Designing a nanobody against NrdH-redoxin

The target was NrdH-redoxin from Euryarchaeota: MVIKIFTLPNCPHCKILKDKIRSVGIPFKELDMEDPDCMTDLIMDGVYVKEGPVLFIDGRYYTHDQIFDKQNNLSQEISRIFDSWTKNL

The starting binder was this nanobody: EVQLVESGGGLVQPGGSLRLSCAASGYTGSPDYVGWYRQAPGKGREFVAAIYDHDRTYYADSVKGRFTISRDNSKNTVYLQMNSLRAEDTAVYYCAAIPDWDELQMYWGQGTQVTVSS

Folding the sequences together gives this model.
Amino acid sequence: MVIKIFTLPNCPHCKILKDKIRSVGIPFKELDMEDPDCMTDLIMDGVYVKEGPVLFIDGRYYTHDQIFDKQNNLSQEISRIFDSWTKNL
Amino acid sequence: EVQLVESGGGLVQPGGSLRLSCAASGYTGSPDYVGWYRQAPGKGREFVAAIYDHDRTYYADSVKGRFTISRDNSKNTVYLQMNSLRAEDTAVYYCAAIPDWDELQMYWGQGTQVTVSS
């Protein structure tokens, strides 16, 4: 599993996501949402967001509200994906 | 064909040091990601350290301050310097590489045994 994380400057949830992914050892590429080429790629793939992070896992995008629950913890869906990585590592 | 070969493992006393090497072939240039993982008997494989792109490095909390990952691009080799070794560092150490983020493929070496024992 290879991950891309699209981030913005001064983004606390971006930091939380990156710290979690690093702690479990999942490799990821960080992409800057302020880079026009990165934003063009997101728009072309149907992702229209004003905030980060955006998470790309194995061909699927997840936006901020899909990544985090209302308590700012990782959503159940994202937690299951990361737990599966750990079990299959 | 992409191949990774770990070396440098062995038996060492607590407090000792070892340097592991991960030599890569079958792709051009420096890989976008190289990580070290380890697996102790009866446990799952766990993250140890990684080097991204050029010089960005990250470490598991259990090894911070004791282990250092580095790269020699002239030899297409990544090193893991392990200092102040402890019994709990005993494991098979694997290197893994992603040559190009756009290929979305992670390759694994065969592993090298590190044993820390009195």

Every structure and binding outcome here was predicted from computer models of the complex, and none was measured. Residues are numbered sequentially along each chain, without an antibody numbering scheme.

The site centred on the target's Gly25–Pro27 loop and the following strand, Phe28 and Lys29. Around them lay helical Arg22, Val2 and Lys4 near the N-terminus, and Trp85 and Leu89 near the C-terminus.

At the start, the binder's Tyr33 in CDR1 and Ile98, Trp101 and Met106 in CDR3 gathered around Pro27. Its CDR2 faced Arg22 and Phe28, while its framework covered Gly25 and Leu89.

1. The p.Tyr33Ile + p.Tyr58Gln + p.Gln105Leu + p.Met106Trp variant was, by the model's reckoning, a far weaker binder than the starting design. The binder's Tyr33 and Met106 had packed against the target's Pro27, Met106 also against Trp85, and Tyr58 had hydrogen-bonded to Arg22. Gln105 had only grazed Val2. The variant could not be placed reliably, and no single mutation could be blamed.

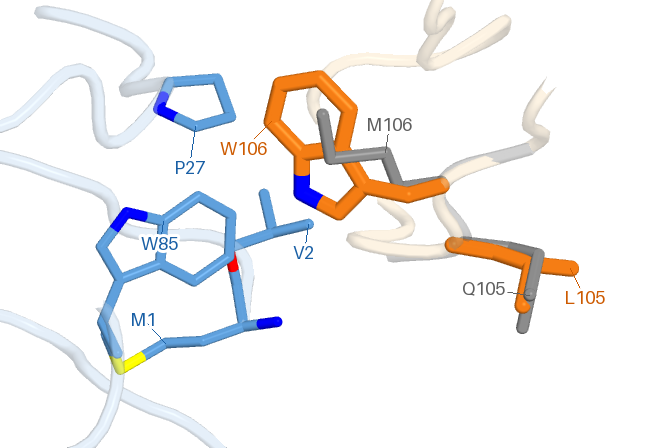
Here p.Met106Trp + p.Gln105Leu are laid onto the earlier pose near Val2, Pro27 and Trp85, with old side chains gray, new ones orange and target residues blue. Here and below, any dashes link polar atoms that lie close in one sampled model; some don't hold up in repeat predictions, and the text doesn't count them.

2. The binder bearing p.Tyr33Gly underperformed the starting design in the prediction. Glycine removed the ring that had rested on the target's Pro27, and no dependable pose emerged. Aromatic rings stack well on proline, so that lost contact is a likely cause, although glycine may also have loosened CDR1.

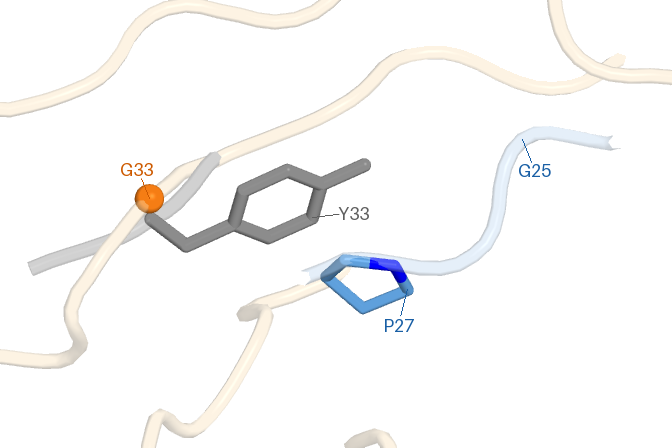
The p.Tyr33Gly mutation is laid onto the earlier pose beside the target's Gly25 and Pro27.

3. For p.Tyr52Leu + p.Tyr58Glu + p.Trp101Met + p.Gln105Ile, the computed comparison with the starting design came out far worse. Three aromatic binder residues went at once. Tyr52 had hydrogen-bonded to the target's Phe28 backbone, Tyr58 had held Arg22, and Trp101 had spanned Val2, Pro27, Phe28 and Lys29. Losing so much surface plausibly explains why the model found no convincing pose, but the individual costs remained unknown.

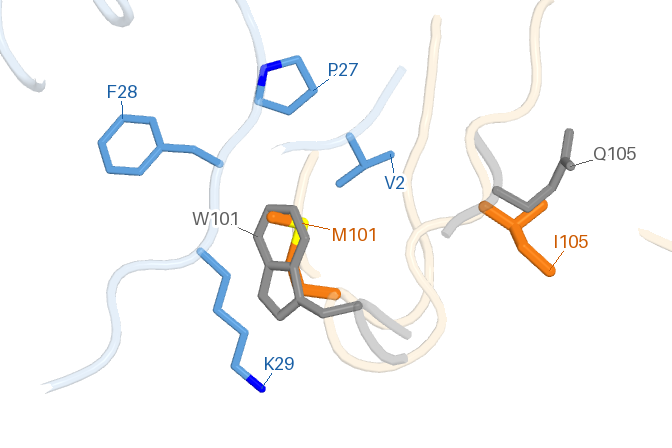
The p.Trp101Met + p.Gln105Ile mutations are shown with the target's Val2, Pro27, Phe28 and Lys29.

4. When p.Tyr58Asn was set against the starting design, its predicted binding was judged better. The binder's Tyr58 in CDR2 had packed on the target's Arg22 and hydrogen-bonded to it. Asparagine kept the packing but bonded to that residue's backbone, which a short amide may be well placed to reach. This became the best design so far.

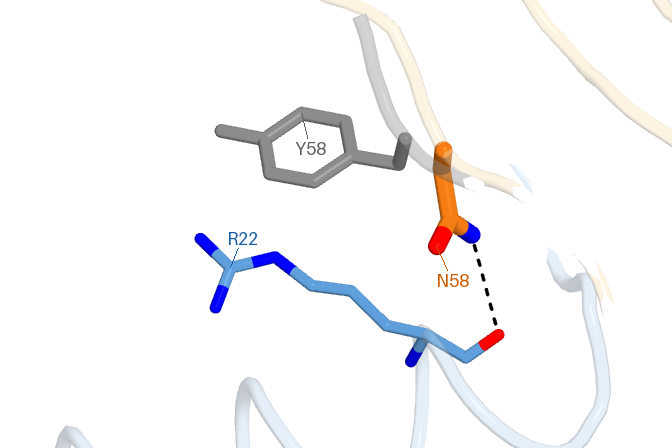
The p.Tyr58Asn mutation is shown beside the target's Arg22.

5. Per the model, p.Asp102Ser probably did not alter affinity relative to the best design so far. The binder's Asp102 had originally formed a salt bridge with the target's Lys4, but by now it merely brushed Lys29. Serine made no lasting contact, so apparently little was lost. Aspartate stayed.

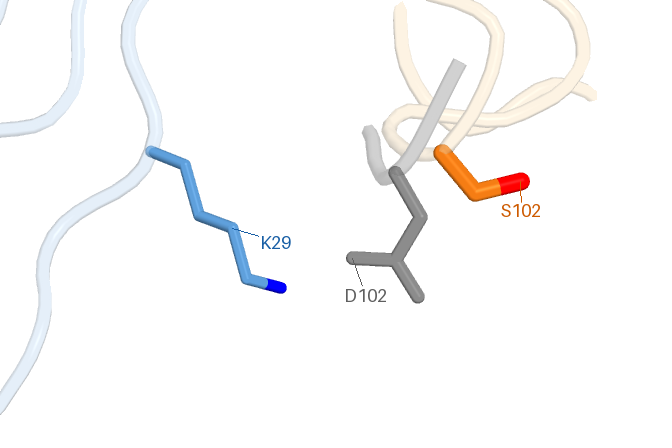
The p.Asp102Ser mutation is shown near the target's Lys29.

6. With p.Ile98Gly, predicted binding worsened sharply against the best design so far. The binder's Ile98 had packed against the target's Val2 and Pro27, and without its side chain the model could not settle on a pose. Glycine probably left a gap in this nonpolar patch and may have made CDR3 more flexible.

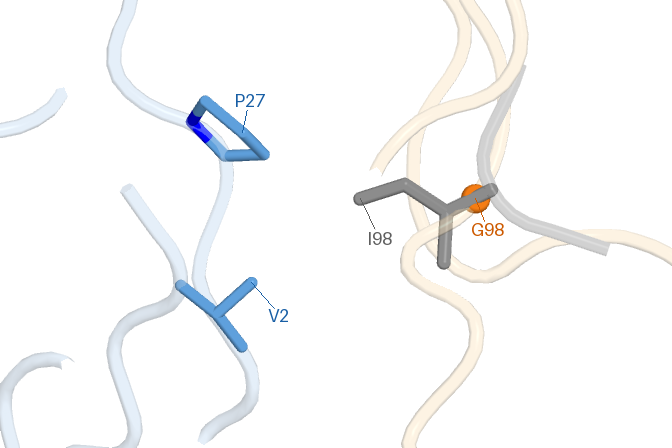
The p.Ile98Gly mutation is shown with the target's Val2 and Pro27.

7. The p.Ile98Val variant was, as modelled, a stronger binder than the best design so far. Valine touched the same target residues, Val2 and Pro27, so the contacts alone did not explain the gain. Perhaps a branched side chain one carbon smaller fitted more comfortably while still filling space that glycine left empty. Val98 was carried forward alongside Asn58.

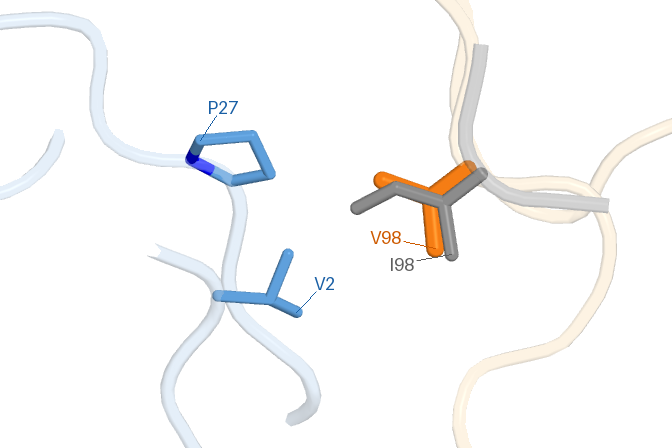
The p.Ile98Val mutation is shown with the target's Val2 and Pro27.

8. The binder bearing p.Asn58Leu fell far short of the best design so far in predicted binding. Leucine still packed on the target's Arg22, but its side chain could not hydrogen-bond, as both asparagine and tyrosine had done. That loss probably mattered, though other contacts shifted too. The binder's Tyr52 lost its packing on Phe28, while its Arg45 gained a hydrogen bond to the target's Asn88 backbone.

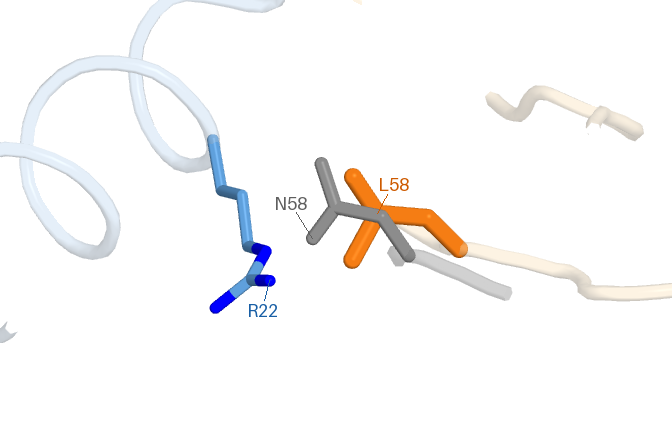
The p.Asn58Leu mutation is shown beside the target's Arg22.

9. For p.Leu104Asp, the computed result was far worse than for the best design so far. The binder's Leu104 in CDR3 had packed on the target's Val2. Aspartate kept that contact and added a hydrogen bond to the Val2 backbone, but it sat close to the target's Asp58. Repulsion between the two acids may have outweighed the new bond.

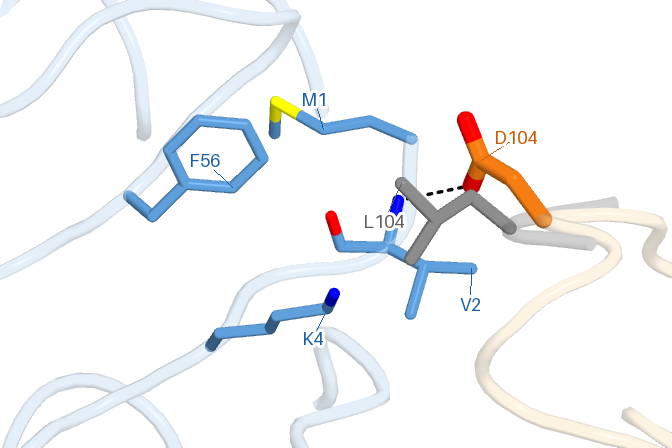
The p.Leu104Asp mutation is shown with the target's Met1, Val2, Lys4 and Phe56.

10. When p.Tyr33Asn + p.Arg56Gly + p.Val98Lys + p.Asp102Leu was weighed against the best design so far, its modelled binding was judged far worse. The binder adopted a different pose, in which positions 33 and 98 had left Pro27. Asn33 bonded to the target's Met44 backbone, while Lys98 packed on Met44 and formed a salt bridge with Asp45. Gly56 and Leu102 made no steady contacts. The new polar pairings apparently could not replace the original fit.

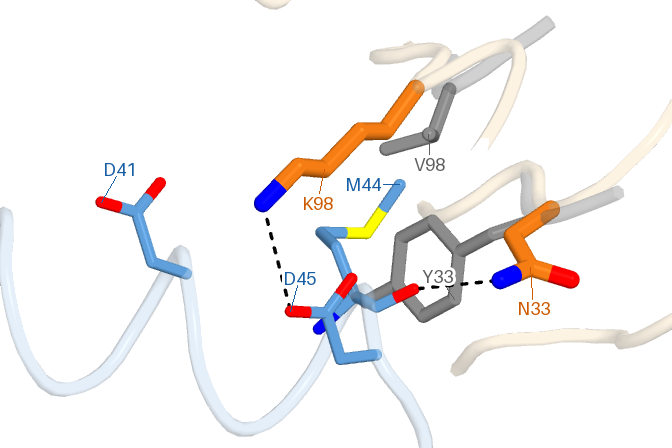
The p.Val98Lys + p.Tyr33Asn mutations are shown near the target's Asp41, Met44 and Asp45, with the old binder laid onto the new pose.

11. Per the model, p.Leu104Arg probably lowered affinity greatly relative to the best design so far. Arginine packed on the target's Val2 just as leucine had, so the contacts left the drop unexplained. A positive charge might be unwelcome in the neighbourhood of the target's Lys4, but that is conjecture.

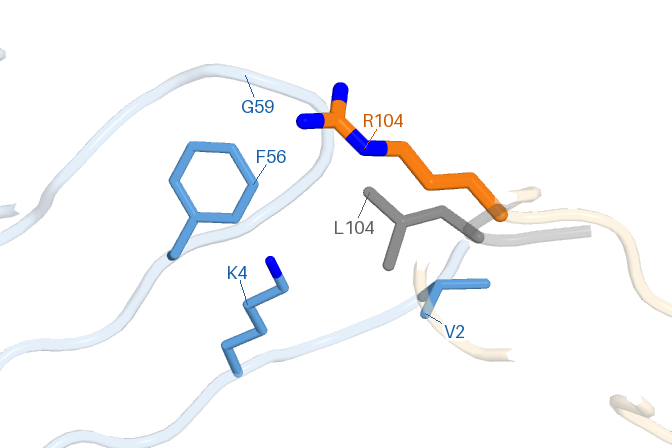
The p.Leu104Arg mutation is shown with the target's Val2, Lys4, Phe56 and Gly59.

12. With p.Arg56Ser + p.Pro99Leu + p.Leu104Glu + p.Gln105His, predicted binding improved on the best design so far. The binder's Glu104 traded packing on the target's Val2 for a salt bridge with Lys4, perhaps because it could reach farther than aspartate. Ser56 made no steady contact but removed a positive charge from beside the target's Arg22. Position 99 stayed off the target, His105 grazed Val2 as glutamine had, and Val98 lost its Val2 contact. Better charge matching is a plausible explanation, though no mutation was isolated. All four were carried forward.

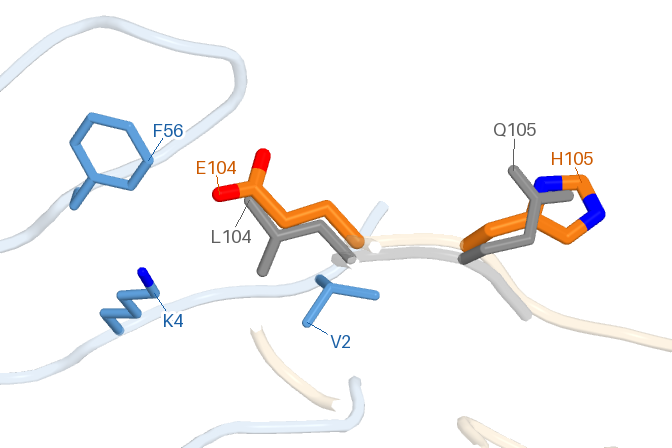
The p.Leu104Glu + p.Gln105His mutations are shown with the target's Val2, Lys4 and Phe56.

13. The p.Tyr33Met + p.Tyr52Leu + p.Asn58Trp + p.Val98Leu variant was computed to be a far weaker binder than the best design so far. It removed the binder's rings from the target's Pro27 and Phe28, replaced the small amide at Arg22 with a bulky indole, and enlarged the valine on Pro27. No trustworthy pose resulted. Shape probably mattered beyond hydrophobicity alone, but the four effects could not be separated.

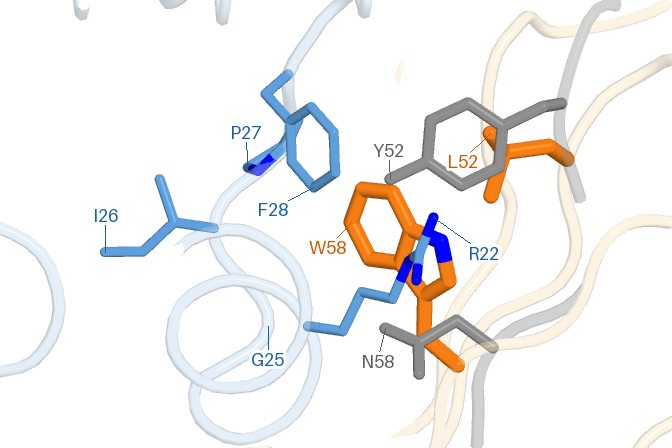
The p.Asn58Trp + p.Tyr52Leu mutations are shown with the target's Arg22 and Gly25 through Phe28.

14. The binder bearing p.Met106Leu performed like the best design so far in the model. Methionine had packed on the target's Pro27, and leucine touched both Pro27 and Trp85. The binder's Asn58 also gained a hydrogen bond to Arg22. These additions brought no clear benefit, suggesting that either nonpolar side chain sufficed. Methionine stayed.

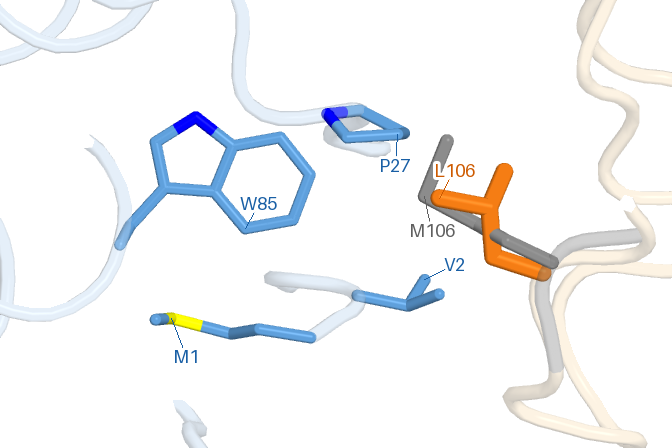
The p.Met106Leu mutation is shown with the target's Met1, Val2, Pro27 and Trp85.

15. For p.Asp102Gln, predicted binding came out about equal to that of the best design so far. The binder's Asp102 had only skimmed the target's Lys4, and glutamine made no stable contact. As with serine, the charge seemed dispensable here. The mutation was not kept.

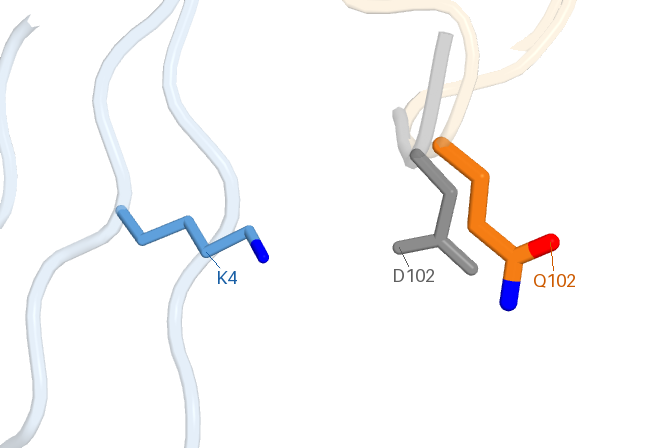
The p.Asp102Gln mutation is shown near the target's Lys4.

16. When p.Tyr52Phe + p.Thr57Leu + p.Asn58Gln + p.Glu104Gln was compared with the best design so far, its computed binding was judged far worse. The binder lost the hydroxyl of Tyr52, which packed on the target's Phe28, and the charge that paired with Lys4. The amide bonded to the Arg22 backbone also grew longer, while Thr57 had made no steady contact. Three of these mutations looked conservative, yet the set yielded no reliable pose, and the cause stayed unresolved.

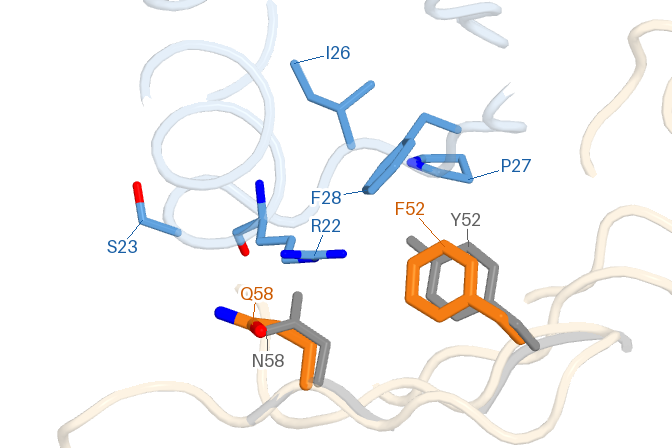
The p.Tyr52Phe + p.Asn58Gln mutations are shown with the target's Arg22, Ser23, Ile26, Pro27 and Phe28.

The best design overall was variant 12, carrying p.Arg56Ser + p.Tyr58Asn + p.Ile98Val + p.Pro99Leu + p.Leu104Glu + p.Gln105His. It had a confidently modelled interface and was predicted to bind far better than the start.

Its sequence was: EVQLVESGGGLVQPGGSLRLSCAASGYTGSPDYVGWYRQAPGKGREFVAAIYDHDSTNYADSVKGRFTISRDNSKNTVYLQMNSLRAEDTAVYYCAAVLDWDEEHMYWGQGTQVTVSS

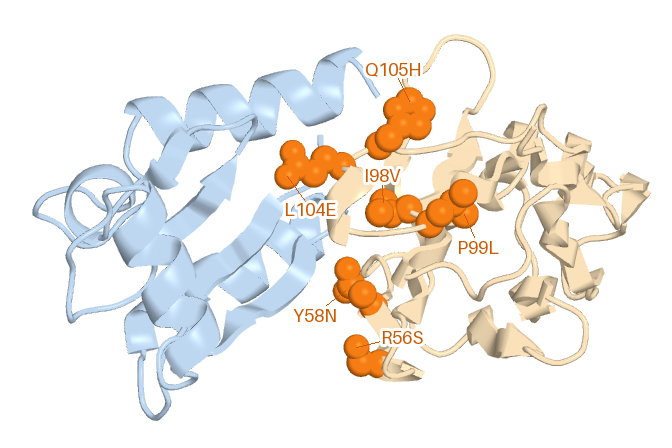
The final complex shows the target in pale blue and the binder in pale orange, with side chains that differ from the start as orange spheres.

So what did this target want? The predictions favored a close nonpolar fit around its Pro27, supplied by the binder's Tyr33, a compact Val98, and methionine or leucine at 106. The binder's Trp101 and Tyr52 added broad aromatic contacts, though neither was tested alone. Framework residues Tyr37, Arg45, Phe47 and Trp108, never varied, covered the target's Gly25, Trp85 and Leu89.

At the edges, the models favored a short hydrogen-bonding side chain, Asn58, against the target's Arg22 backbone. As part of a combination, they also favored Glu104 facing Lys4 and a neutral residue at 56. Binder position 102 tolerated serine or glutamine. The predictions argued against glycine at 33 or 98, leucine at 58, aspartate or arginine at 104, and replacing several of the contacts around Pro27 and Phe28 at once.